Engineer: What are we starting from, and how does it sit?
Target, bacterial transcription elongation factor GreA: MGALFFGATVTVLNLDSDEEQTYRIVGDDEADFKQNLISVNSPIARGLIGKEEDDVVVIKTPGGEVEFEVIKVEYL
Starting design, a 75-residue minibinder: SVDVTVEIEYDDDGNVIVDIDLDGEKFTIKIEPEDIEPGQIVSFIIRTDDYSMAADIFLVNGKAFVAYVVEELNN

Analyst: All structures and outcomes here are computed predictions, not measurements. The binder lays three strands and a loop against GreA. Its D56 hydrogen-bonds to target S42 and the backbone of target I44, at the start of a helix. Around it, binder I41, F58, A67 and V69 cover target Y23, P43, I44, V66 and F68. Salt bridges join binder D35, R47 and E71 to target K34, D28/D29 and R46, respectively.

Engineer: Is I45T+F65W in the binder a gain-of-affinity change?

Analyst: No, predicted affinity is about the same. T45 keeps the contact with target D28 and adds a hydrogen bond to its backbone. W65 extends from target G63 to T61 and G64. The extra contacts bring no clear benefit, so the starting design remains the template, the best design so far.

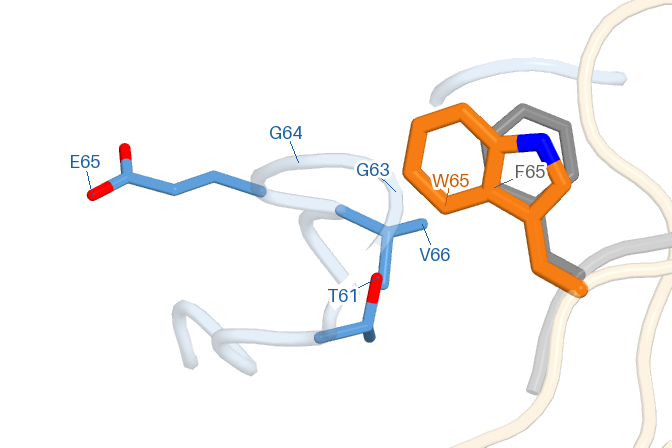
F65W beside target T61, G63 and G64, with the old side chain gray, the new one orange and target residues blue. Each close-up shows one of several predicted models, with close polar atoms joined by dashes; the description keeps to bonds found in a majority of the models.

Engineer: Does A54D+F65Y make the association less stable?

Analyst: Yes, it is predicted to be far less stable. A54 grazed target N41, S42 and P43, and F65 lay against target G63, but the mutant has no reliable placement. A carboxylate may be costly in that sheltered spot, though this pair cannot separate the two changes.

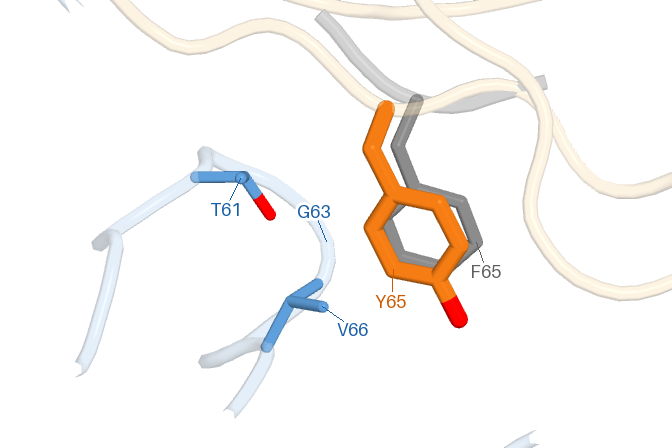
F65Y with target T61, G63 and V66.

Engineer: Predict the outcome of I41P+I45G on complex formation.

Analyst: It is predicted to be strongly disfavoured, with no dependable binding arrangement. I41 rested on target Y23 and I44 and made a backbone hydrogen bond to that tyrosine, while I45 met target D28. Proline lacks a backbone NH and glycine can loosen a strand, so either could be responsible.

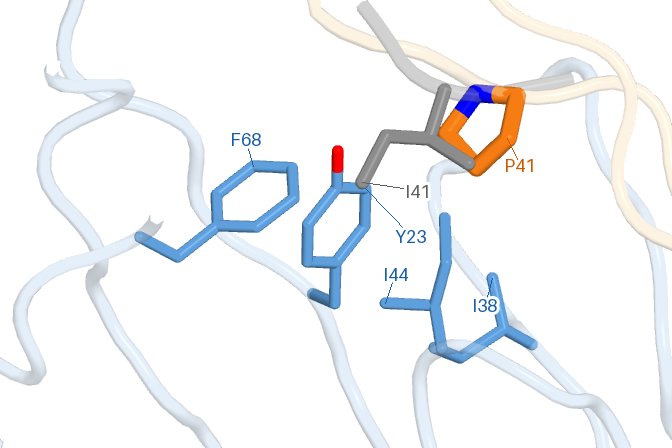
I41P with target Y23, I38, I44 and F68.

Engineer: What consequence does A54F have for binding?

Analyst: Predicted binding becomes stronger. Alanine hardly reached the target, whereas the ring lies against target D28 and N41, probably filling space beside the helix. This mutant becomes the template.

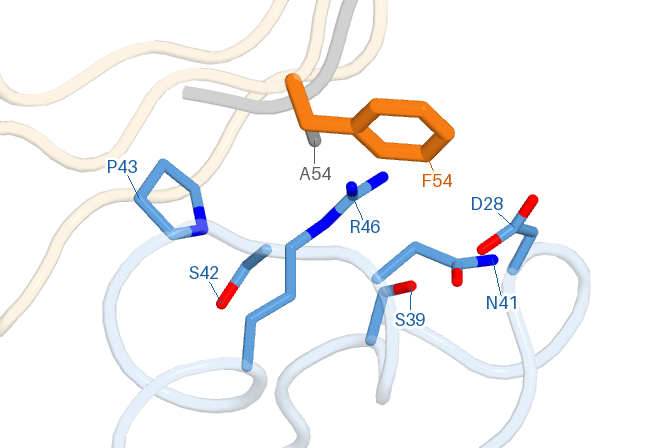
A54F with target D28, N41, S42 and P43.

Engineer: How does D56Y+L59H change affinity?

Analyst: It is predicted to lower it greatly, and the binder can no longer be placed with confidence. L59 only skimmed target N14 and S17, while D56 hydrogen-bonded to target S42 and I44. The bulky tyrosine is therefore the likelier cause, although it is not isolated here.

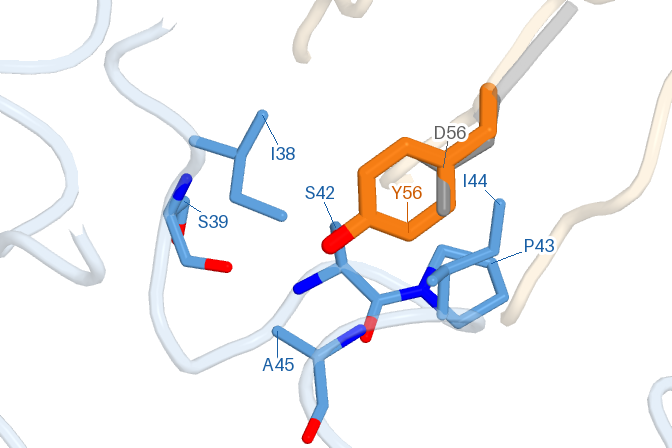
D56Y, laid onto the template's pose, with target S42, P43 and I44.

Engineer: Is D3T+I45P a gain-of-affinity change?

Analyst: No, modelled affinity is essentially unchanged, and the template stays. Loop position 3 has no lasting target contact either way. P45 gives up target D28, and binder R47 loses its bridge to that residue. Binder I41 loses its hydrogen bond to target Y23 but gains contact with target I38, so small rearrangements may offset each other.

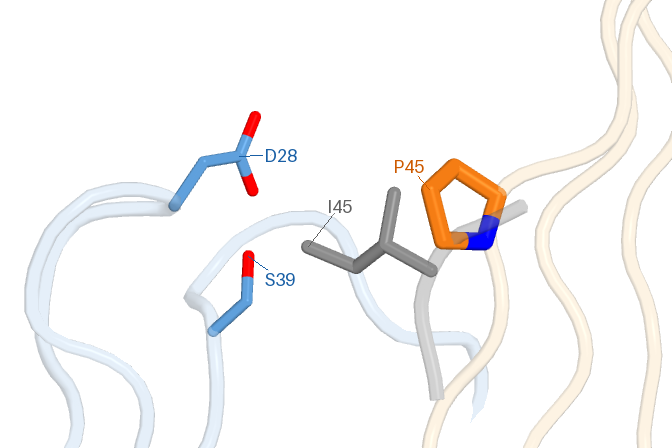
I45P with target D28 and S39.

Engineer: Does D56V make the association less stable?

Analyst: Yes, far less stable in the prediction, with no trustworthy docked structure. Valine suits a strand, but its side chain cannot make aspartate's hydrogen bonds to target S42 and the I44 backbone. It would presumably cover those polar groups without satisfying them.

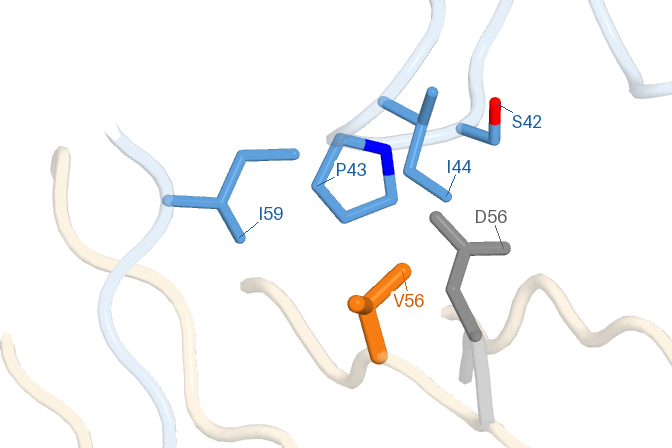
D56V with target S42, P43, I44 and I59.

Engineer: What do you predict for complex formation with D56N?

Analyst: It is predicted to be strongly disfavoured, again without a reliable placement. Asparagine is about the size of aspartate, but it is neutral and swaps an acceptor oxygen for a donor. This suggests that target S42 and the exposed backbone NH of target I44 need the carboxylate itself, as the start of a helix often favours negative charge.

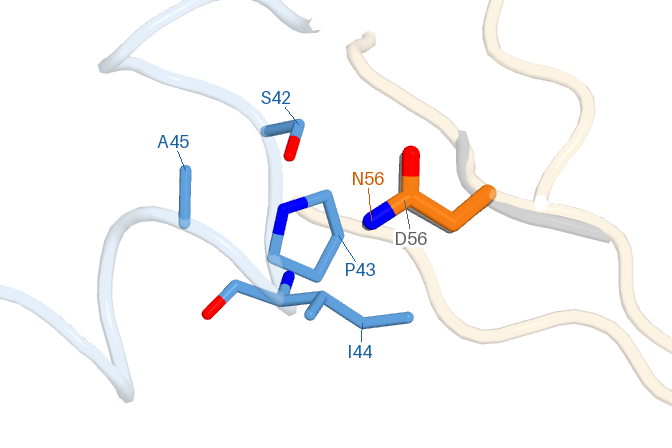
D56N, laid onto the template's pose, with target S42, P43, I44 and A45.

Engineer: What does E71R do to binding?

Analyst: Computed binding becomes weaker. Glutamate on the last strand formed a salt bridge with target R46. Arginine finds a hydrogen bond to target N41 but puts positive charge beside target R46, which also loses contact with binder V69. Repulsion probably outweighs the new bond.

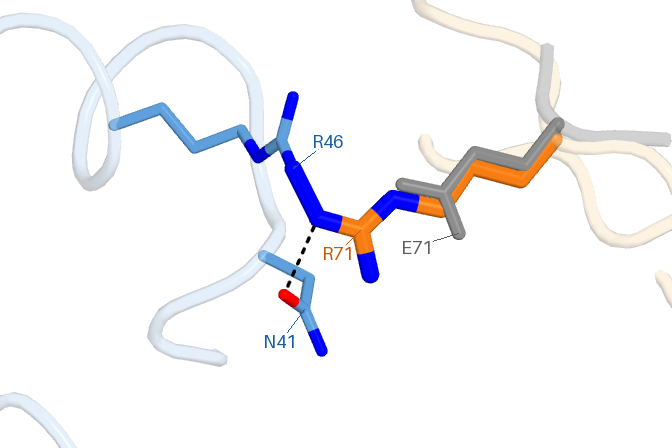
E71R with target N41 and R46.

Engineer: How does S43E+A55I change affinity?

Analyst: It is expected to raise it. Binder S43 scarcely reached the target, but the longer E43 lies against target I38 and hydrogen-bonds to target S42 and the S39 backbone. Position 55 only brushes target P43, before and after. The contacts point to glutamate, though neither change is tested alone. Both join A54F in the template.

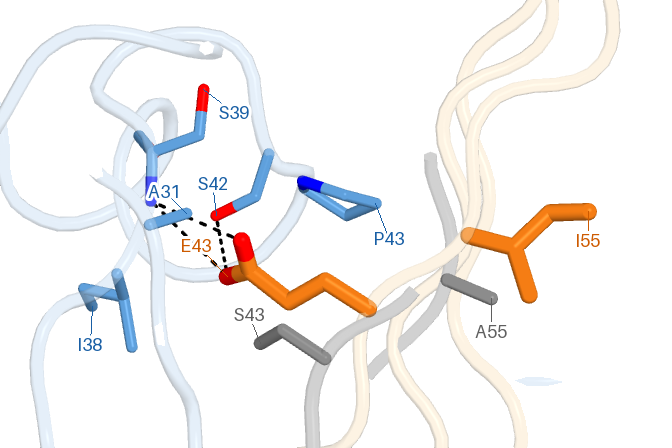
S43E+A55I with target I38, S39, S42 and P43.

Engineer: Is V69I a gain-of-affinity substitution?

Analyst: No, predicted affinity stays about level. Isoleucine covers target P43 and R46 just as valine does, while binder E71 loses some packing against that arginine. The extra methyl seems to find nothing new, and the template keeps valine.

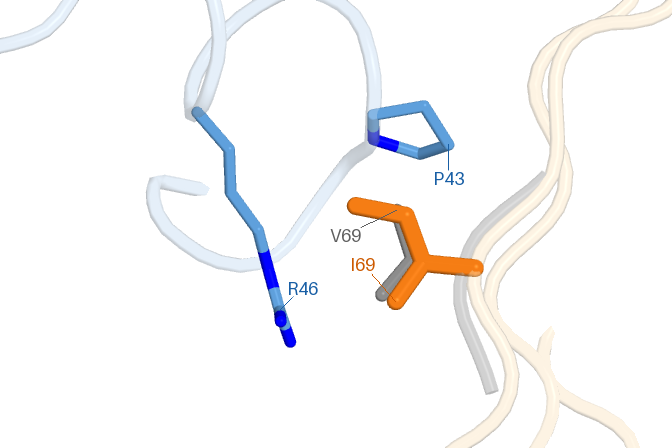
V69I with target P43 and R46.

Engineer: Does F65Y+V69I make the association less stable?

Analyst: No, modelled stability is about the same, and neither change is kept. Y65 retains the ring's contacts with target G63 and V66, and I69 behaves as before. Since tyrosine is tolerated here, A54D looks the likelier culprit in A54D+F65Y, although the template differs.

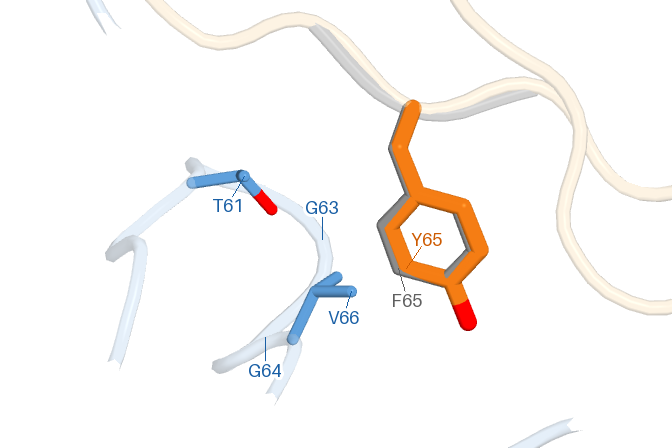
F65Y with target G63 and V66.

Engineer: Predict the outcome of V69K on complex formation.

Analyst: It is predicted to be heavily disfavoured. Lysine gives up valine's packing against target P43 and R46 and brings a like charge close to the arginine. As with E71R, this patch appears to reject positive side chains, whereas either branched hydrophobic residue fits at 69.

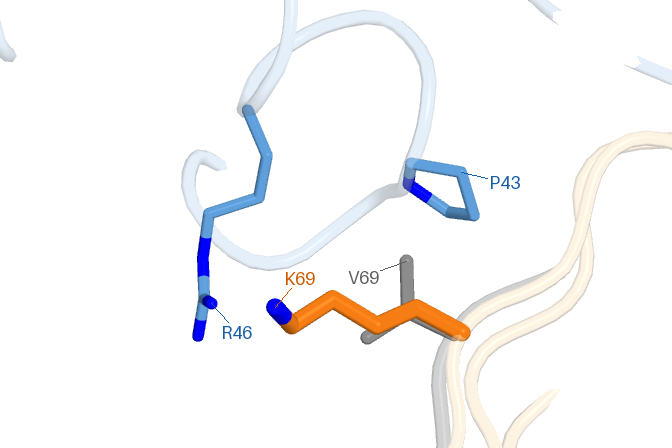
V69K with target P43 and R46.

Engineer: What consequence does L59T+F65Y have for binding?

Analyst: Little or none is predicted, so the template stands. Neither leucine nor threonine at 59 keeps a steady hold on the target, and Y65 again meets target G63 and V66. Binder V60 picks up target N14 without evident benefit.

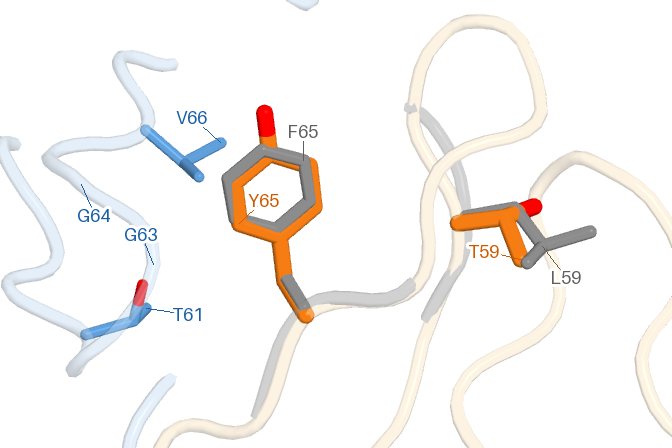
L59T+F65Y with target T61, G63, G64 and V66.

Engineer: How does the reversal F54A change affinity?

Analyst: It is predicted to leave it about unchanged. The ring's contact with target N41 gives way to alanine's with target P43. Binder E43 packs against target S39 and S42 but loses its hydrogen bond to the latter, and binder I45 and R47 let go of target D28. The ring helped earlier, so S43E+A55I may have made it dispensable. The template keeps F54.

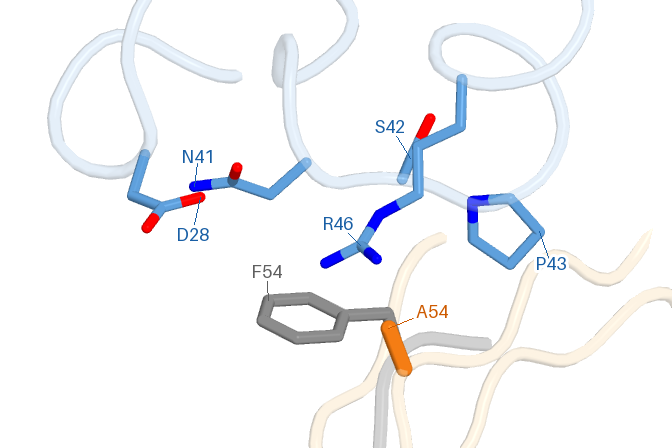
F54A with target D28, N41, S42 and P43.

Engineer: Is F54Q a gain-of-affinity substitution?

Analyst: No, it sharply reduces predicted affinity. Q54 leaves target N41 and only grazes target K51, while binder Q40, I41 and E71 lose packing, suggesting a shifted binder. With alanine and phenylalanine both accepted, polarity seems a likelier problem than size, which would also fit A54D.

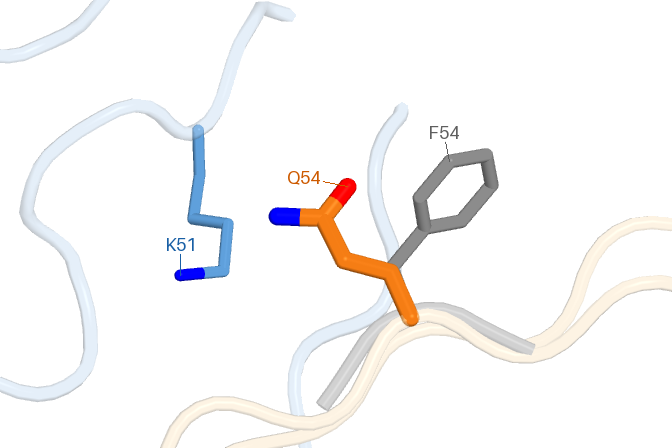
F54Q with target K51, the old binder laid onto the new pose.

Engineer: Does R47V+S52K make the association less stable?

Analyst: Yes, the modelled association becomes less stable. V47 loses arginine's salt bridge to target D28, and K52 forms one from the neighbouring strand, where serine had no lasting contact. The replacement may not be equivalent, but contacts shift elsewhere too, and neither change is isolated.

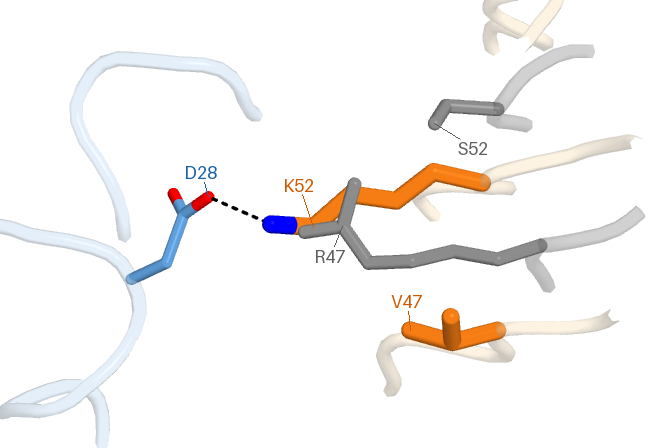
R47V+S52K with target D28.

Engineer: What is the outcome of V66I on complex formation?

Analyst: It is predicted to be disfavoured. Binder position 66 only skims target T61 and P62 with either residue. Farther off, binder Q40, I41 and N61 lose packing while some polar contacts form. The local contacts do not explain the decline.

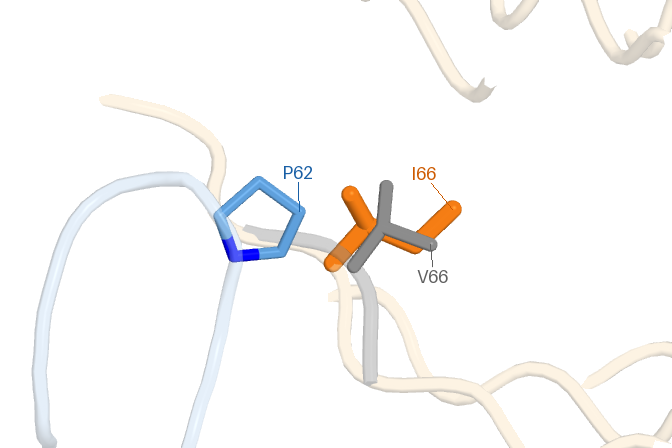
V66I with target P62.

Engineer: Which design comes out best overall?

Analyst: The template carrying S43E+A54F+A55I, which is predicted to bind far better than the start and has a confidently modelled interface.
Final design: SVDVTVEIEYDDDGNVIVDIDLDGEKFTIKIEPEDIEPGQIVEFIIRTDDYSMFIDIFLVNGKAFVAYVVEELNN

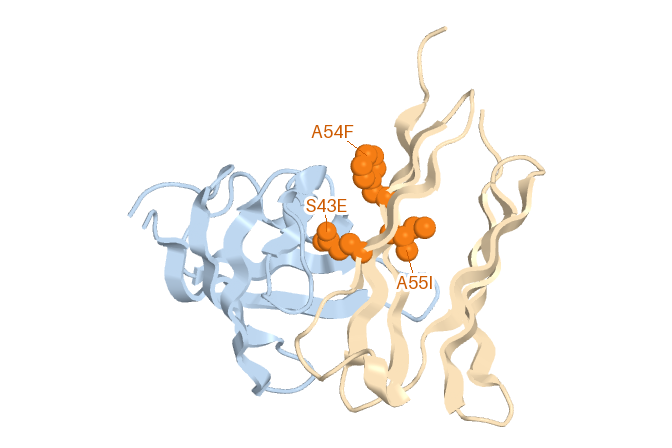
The final complex, with the target pale blue, the binder pale orange and side chains that differ from the start as orange spheres.

Engineer: So what does this target want from a binder?

Analyst: Above all, the predictions favour aspartate at binder position 56, facing target S42 and the I44 backbone. Even asparagine does not replace it. They also favour E43, introduced together with I55, reaching target S39 and S42. Around this polar centre, hydrophobic I41 and F58 cover target I44, and valine or isoleucine at 69 covers target P43. Position 54 does best when nonpolar, and 65 accepts each aromatic residue tried. At the edges, the preferred design pairs E71 with target R46 and R47 with target D28, though some mutants lose the latter bridge at no clear cost.

The predictions argue against positive charge at 69 or 71, polar residues at 54, isoleucine at 66, and the pairs I41P+I45G and R47V+S52K.